# Minibinder edits against a bacterial type 11 methyltransferase

This site poses a problem of mixed chemistry. Its β-strands are rich in hydrophobic side chains, while the loops around them carry lysines, acids and histidine. A binder has to cover the oily surface without stranding polar groups that would otherwise be in water. The target is a bacterial type 11 methyltransferase, possibly one domain of it, and the binder has 80 residues.

Target sequence: MWGGGIDSTESNSAKPSDESKKDFNLYGIDINQNAIECVKKLGIEVETINNIFDFKPSKKFDLIIATHVIEHLPKEQVIPTLRYFRESALSKNGRIFIAVPNASSNTGAYWAYEDWTHNCLFTAGSLIYVLKMAGFKNVEIVDSEAIMGSRGIKKLIRKFFLKIYRSKIAFWNRMTNSAFHAPSPLVFSYEVKALASN

Starting binder: GKEFELDLSFDDDDEYQRKLKAKAEQILSLIENLIDDDDDDFFLVIIFNPSMLNFFAYFLSRLSSSSSSSLRKRFRSLLR

Co-folded model of the target and the binder:
Amino acid sequence: MWGGGIDSTESNSAKPSDESKKDFNLYGIDINQNAIECVKKLGIEVETINNIFDFKPSKKFDLIIATHVIEHLPKEQVIPTLRYFRESALSKNGRIFIAVPNASSNTGAYWAYEDWTHNCLFTAGSLIYVLKMAGFKNVEIVDSEAIMGSRGIKKLIRKFFLKIYRSKIAFWNRMTNSAFHAPSPLVFSYEVKALASN
Amino acid sequence: GKEFELDLSFDDDDEYQRKLKAKAEQILSLIENLIDDDDDDFFLVIIFNPSMLNFFAYFLSRLSSSSSSSLRKRFRSLLR
Repeated sequence: MWGGGIDSTESNSAKPSDESKKDFNLYGIDINQNAIECVKKLGIEVETINNIFDFKPSKKFDLIIATHVIEHLPKEQVIPTLRYFRESALSKNGRIFIAVPNASSNTGAYWAYEDWTHNCLFTAGSLIYVLKMAGFKNVEIVDSEAIMGSRGIKKLIRKFFLKIYRSKIAFWNRMTNSAFHAPSPLVFSYEVKALASN
Repeated sequence: GKEFELDLSFDDDDEYQRKLKAKAEQILSLIENLIDDDDDDFFLVIIFNPSMLNFFAYFLSRLSSSSSSSLRKRFRSLLR
């Protein structure tokens, strides 16, 4: 944890990326080499990187999708990594989409704790917080009811029961005198999904 | 070492695979609205970890087979 040097010598940037056309489909730091080979069979350009700060795209991205990535970072690396994406990889009008396990999910946060490789646990509030601290001005929690993709009568039925569930939450918040600490946006899914922009 | 065998089958003979497909379809629905089909200079990157390999493979296979010709054309031009 403790960094020793004040002067960074890793600024030896003798490797400018002239292969920038490969940046369309970059993968995160922990990509398994066999997984990469499988994805390459789909004809998608893939790059394995060991450190996210070594990723130096020659083009800015209009959409960055990082699903189930940041919860695997050391907690102290979350904000710097998001800041790096915002400053170095995201276009001026670009957006970042993040999905992480929901530590306050209706299922008791089982999935957030089940994976031994999870270093950080997120609620909607803490995900908003780290994104704001990384410098994103606009942060929105999306699909908090997990209803996207539902259609027709199934959507109506789900909306009806979600109303009942919402009423149950409001009831117990009142019964436990918790209204002063109104929770961050209600998220019914086992995932918290956020969309952020400058 | 052990042989590592990746199963890219998306059949419904495994409850885990069915749940993975449903999760991927949820996320795909959300991000399809974010992709600008009219902008030929729209750049997209996906970052994930190995524990989500089957999710990523399914997600990309669905995206590349999308009925939207603009999305498929954009992905196919990257292949060429």

All structures here are computed, as is every verdict on whether an edit helps, hurts or leaves binding alone; nothing is measured. Each mutant is made from the best design so far and compared with it. Edits always refer to the binder.

## Lysine 23 to leucine

This edit is predicted to boost binding. Lys23, in the binder's second helix, forms a salt bridge with target Glu191. Leucine gives that up but, in a shifted pose, touches the target's Thr67, Phe97, Ala99, Glu191 and Lys193. Covering this partly hydrophobic patch is probably worth more than the ion pair. Leu23 is carried forward.

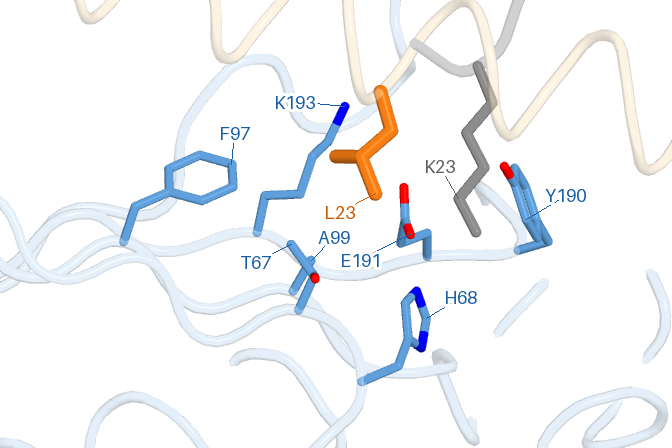
Lysine 23 to leucine near Thr67, Phe97, Glu191 and Lys193, with the old side chain gray, the new one orange and target residues blue. Each close-up shows one of several predicted models, with close polar atoms joined by dashes; some don't hold up in repeat predictions, and the text doesn't count them.

## Phenylalanine 42 to aspartate, arginine 72 to serine

Together these edits give a far poorer predicted binder, which the model cannot place reliably. Phe42, in the loop before the binder's strand, lies against target Phe24, Asp62 and Leu63, while Arg72 has no lasting target contact. Replacing a ring with an acid beside Asp62 is the likelier cause, though neither edit is tested alone. Both are dropped.

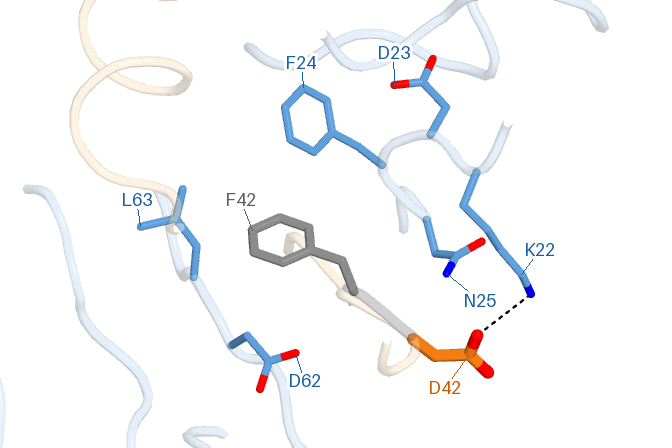
Phenylalanine 42 to aspartate, with target Phe24, Asp62 and Leu63.

## Phenylalanine 43 to arginine

The modelled interaction gets stronger with arginine here. Like phenylalanine, it rests against target Lys59 and Phe61, and the strand keeps its backbone pairing with Asp62 and Leu63. As the pose shifts, Arg43 adds hydrogen bonds to the target backbone at Phe24 and Lys60. These appear to outweigh the like charge of nearby Lys59. Arg43 is kept.

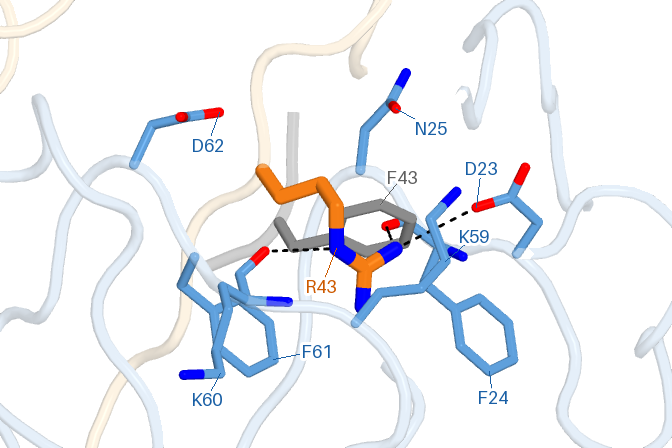
Phenylalanine 43 to arginine, with target Phe24, Lys59, Lys60 and Phe61.

## Serine 77 to arginine

This mutant is less likely to bind, by the model. Neither side chain, in the binder's fourth helix, holds a contact with the target. The pose moves, and binder Phe48 loses target Val39 and Ile44 while other contacts form, but nothing local explains the result. Ser77 stays.

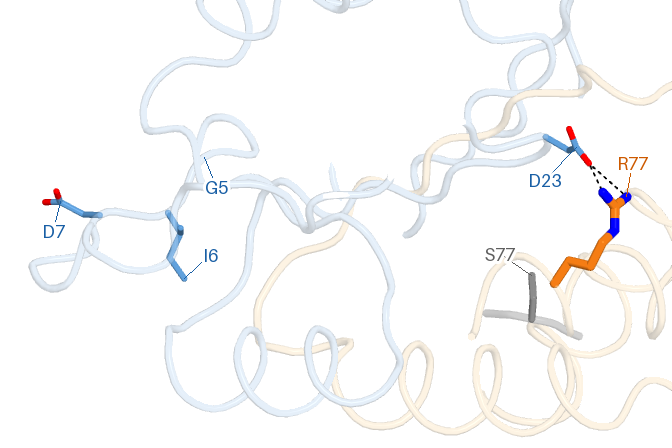
Serine 77 to arginine, with target Gly5, Ile6, Asp7 and Asp23.

## Methionine 52 to glutamate

Glutamate is predicted to weaken binding sharply. Both residues touch target His68 from a binder loop, but glutamate gains no hydrogen bond or salt bridge, and the pose shifts. The cost may come from partly burying a charge where a nonpolar chain sat. Met52 is retained.

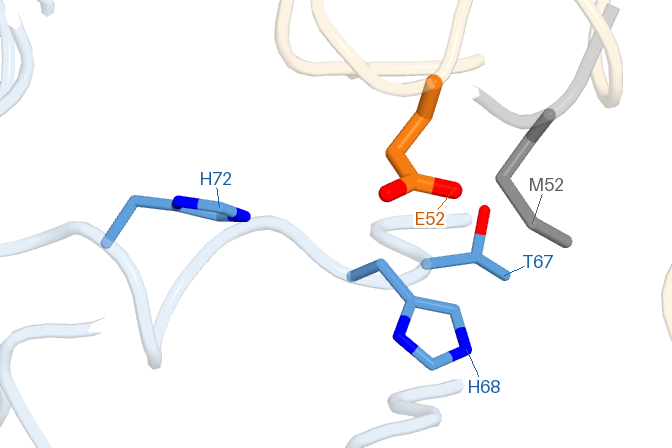
Methionine 52 to glutamate, with target Thr67, His68 and His72.

## Phenylalanine 55 to isoleucine

With isoleucine, the modelled interaction gets much weaker. Binder Phe55 reaches from the third helix to target Thr67; the shorter, branched side chain loses that contact, and the binder settles differently. Hydrophobicity alone seems insufficient without the ring's reach or shape. The edit is discarded.

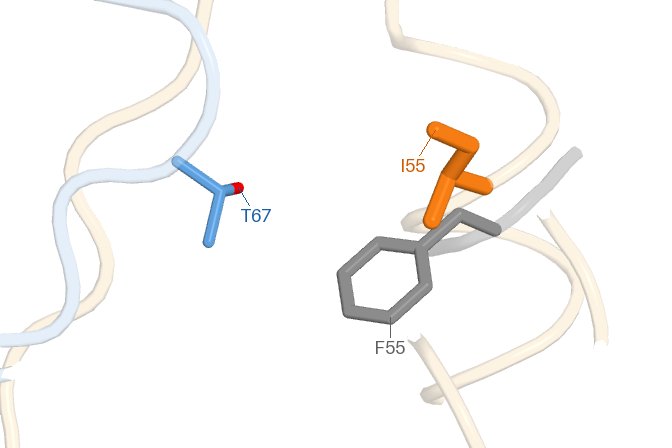
Phenylalanine 55 to isoleucine, with target Thr67.

## Asparagine 49 to serine

Predicted binding is essentially unchanged by serine. Either residue in this binder loop hydrogen-bonds to the backbone of target His68, so a smaller polar group seems able to do the same job. The best design so far keeps Asn49.

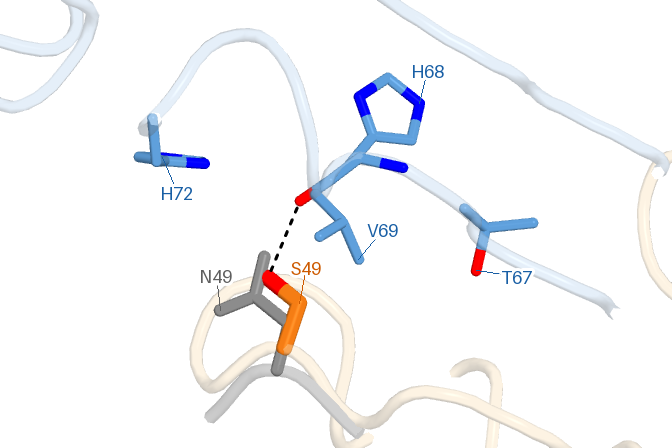
Asparagine 49 to serine, with target His68, Val69 and His72.

## Lysine 19 to tyrosine

The tyrosine mutant is a poorer predicted binder. Lys19, in the binder's second helix, leans on target Tyr190. Tyrosine instead meets target Trp111 and hydrogen-bonds to His68 and Glu191, but the pose shifts and binder Leu23 loses Thr67, Ala99 and Glu191. The new bonds may come at that neighbor's expense. Lys19 stays.

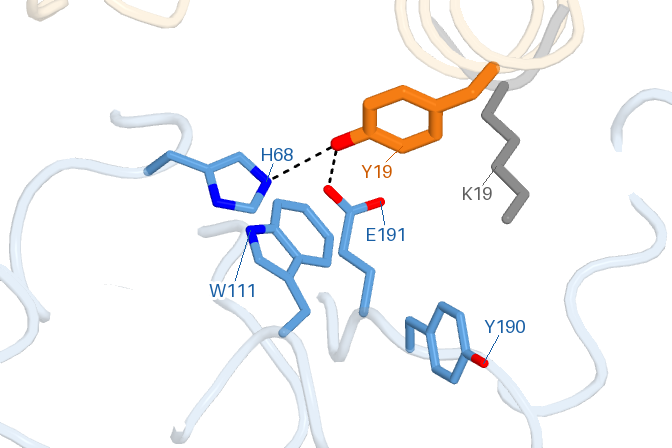
Lysine 19 to tyrosine, with target His68, Trp111, Tyr190 and Glu191.

## Valine 45 to leucine, leucine 78 to glutamine

This pair is predicted to strengthen binding. In the binder's strand, Leu45 keeps valine's contacts with target Tyr27, Ile29, Phe61 and Ile64 and extends to the target's Gly28 and Phe55. In the fourth helix, Gln78 still touches target Leu26, adds Phe24, and hydrogen-bonds to the backbone of Asn25 and Leu26. A fuller pocket, the new polar bonds or both could be responsible. Both edits are carried forward.

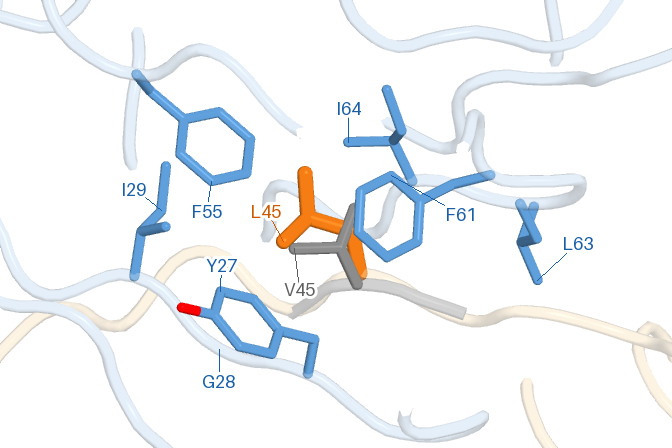
Valine 45 to leucine, with target Tyr27, Gly28, Ile29, Phe55, Phe61 and Ile64.

## Isoleucine 46 to valine

Valine leaves the modelled interaction about as strong as before. This strand position loses its side-chain contact with target Leu26 but remains backbone-paired with Tyr27 and Ile29, which probably matters more here. Ile46 is retained.

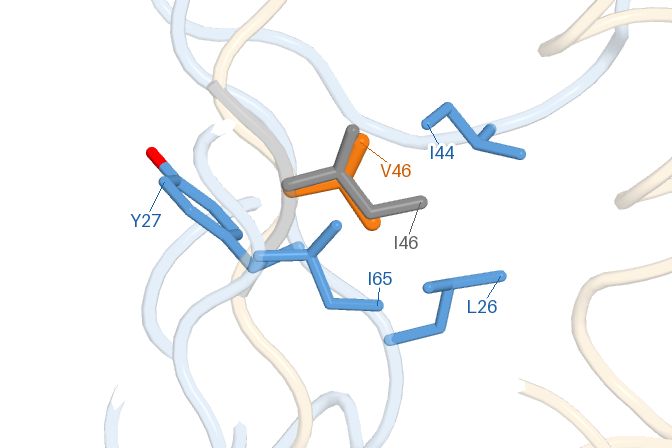
Isoleucine 46 to valine, with target Leu26, Tyr27 and Ile65.

## Leucine 23 to tyrosine, phenylalanine 42 to asparagine

By the model, this double mutant is much less likely to bind. Tyr23 hydrogen-bonds to target Glu191 but gives up leucine's hold on Phe97 and Lys193. Asn42 only grazes target Asn25 and Asp62, and loses the ring's contact with Leu63. Nonpolar contact disappears at both positions, so the blame cannot be divided. Neither edit is kept.

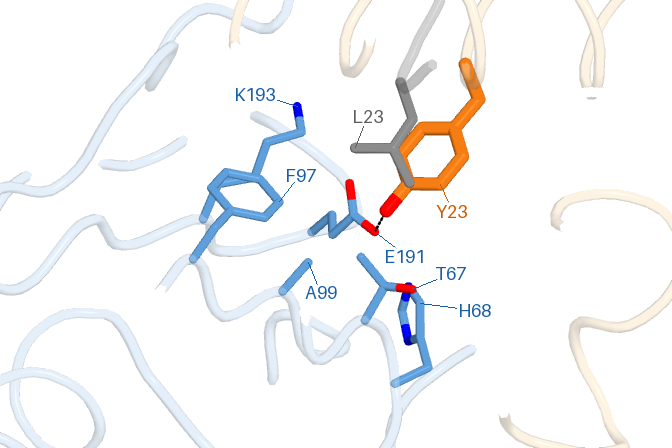
Leucine 23 to tyrosine, with target Phe97, Glu191 and Lys193.

## Phenylalanine 48 to isoleucine

Isoleucine makes little difference to predicted binding. At this loop position just past the binder's strand, it trades target Gly28 and Ile44 for Ile29 and Asp30, keeping Val39 and the backbone bond to Ile29. The exchange appears roughly even, and Phe48 stays.

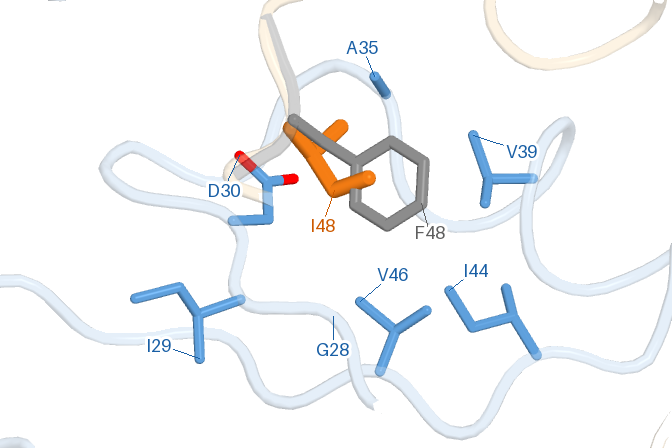
Phenylalanine 48 to isoleucine, with target Gly28, Ile29, Asp30, Val39 and Ile44.

## Isoleucine 27 to leucine

The leucine mutant is an equally good predicted binder, or nearly so. Both isomers sit against target Ile65 and Phe97 from the second helix, suggesting that this spot tolerates either branching pattern. Ile27 is kept.

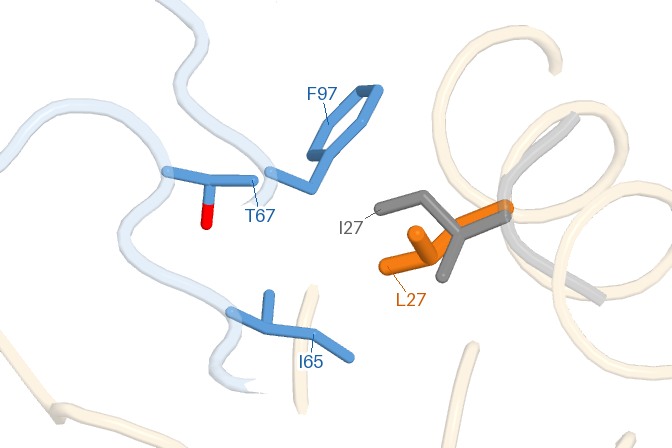
Isoleucine 27 to leucine, with target Ile65, Thr67 and Phe97.

## Leucine 44 to phenylalanine

Phenylalanine is predicted to diminish binding. The binder's strand still pairs with target Asn25 and Tyr27, and the ring touches Leu26 and Leu63, but leucine's contact with Ile65 is gone. Binder Phe59 also loses Ile65, and binder Leu79 loses Leu26. The ring may be too bulky for this cluster. Leu44 stays.

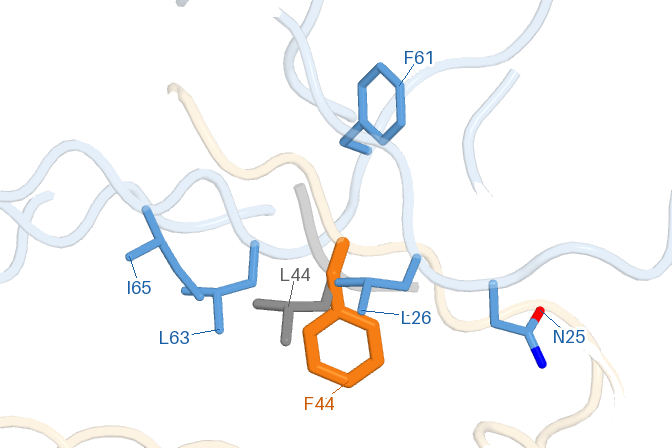
Leucine 44 to phenylalanine, with target Leu26, Leu63 and Ile65.

## Leucine 23 to arginine, arginine 43 to glutamine

The modelled interaction gets weaker with these two edits. Arg23 makes a salt bridge with target Glu191 and hydrogen bonds to His68 and Tyr190, but leaves Phe97 and Lys193. Gln43 bonds to the backbone of target Asn25, replacing the bonds arginine by now makes to the backbone at Lys22, Phe24, Lys59 and Lys60. Either loss could explain the outcome, and both edits are dropped.

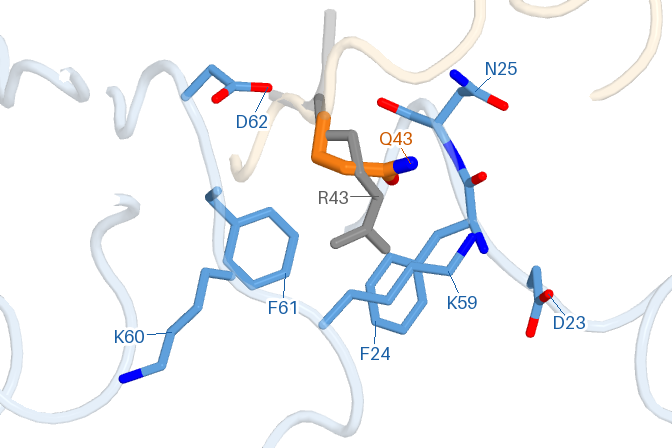
Arginine 43 to glutamine, with target Phe24, Asn25, Lys59, Lys60 and Phe61.

## Arginine 43 to phenylalanine

Restoring the original ring gives a poorer predicted binder. Phe43 touches target Asn25, Lys59 and Phe61 and preserves the strand pairing, but its side chain cannot hydrogen-bond to the surrounding loop backbone. This single edit supports the inference that those bonds are arginine's advantage. Arg43 remains.

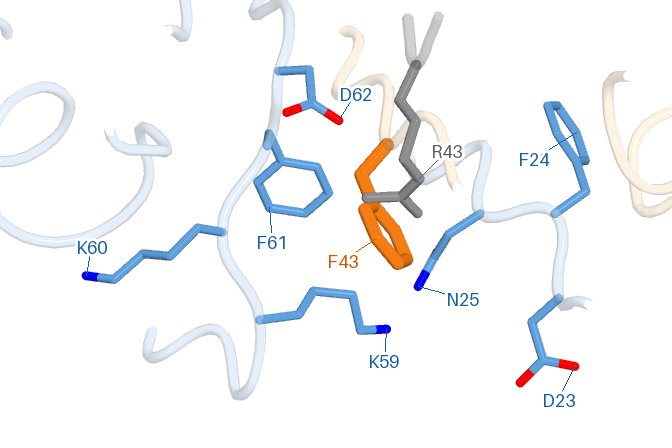
Arginine 43 to phenylalanine, with target Phe24, Lys59, Lys60 and Phe61.

## The resulting design

The best design overall carries lysine 23 to leucine, phenylalanine 43 to arginine, valine 45 to leucine and leucine 78 to glutamine. It is a far better predicted binder than the start, and its interface is modelled with confidence.

Final binder: GKEFELDLSFDDDDEYQRKLKALAEQILSLIENLIDDDDDDFRLLIIFNPSMLNFFAYFLSRLSSSSSSSLRKRFRSQLR

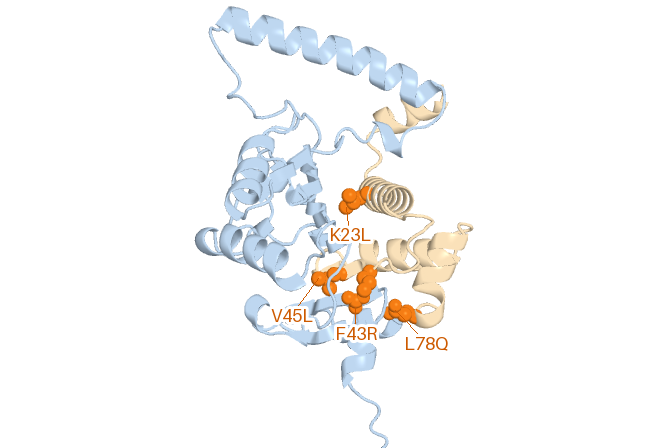
The whole final complex, with the target pale blue, the binder pale orange and side chains that differ from the start as orange spheres.

## What this target wants

The predictions favor a binder strand, residues 43 to 47, that pairs with target Asn25 to Ile29 on one side and Asp62 to Ile65 on the other. They favor arginine at binder position 43 to bond with loop backbone, followed by aliphatic residues at 44 to 47. Leu45 and Gln78 are supported only as a pair.

On the binder's second helix, Leu23, Ile27, Leu30, Ile31 and Leu34 cover the target surface around Leu63, Ile65 and Phe97. The model also prefers Lys19, Met52 and Phe55 to the replacements tried, and probably a ring at binder position 42. Conservative swaps at 27, 46, 48 and 49 are tolerated.

The predictions argue against a ring at binder position 44, an acid at 52, isoleucine at 55 and arginine at 77. They also caution against trading nonpolar contact at 23 for a bond to target Glu191: every design that makes such a bond, from position 19 or 23, is a poorer predicted binder than the one it is compared with.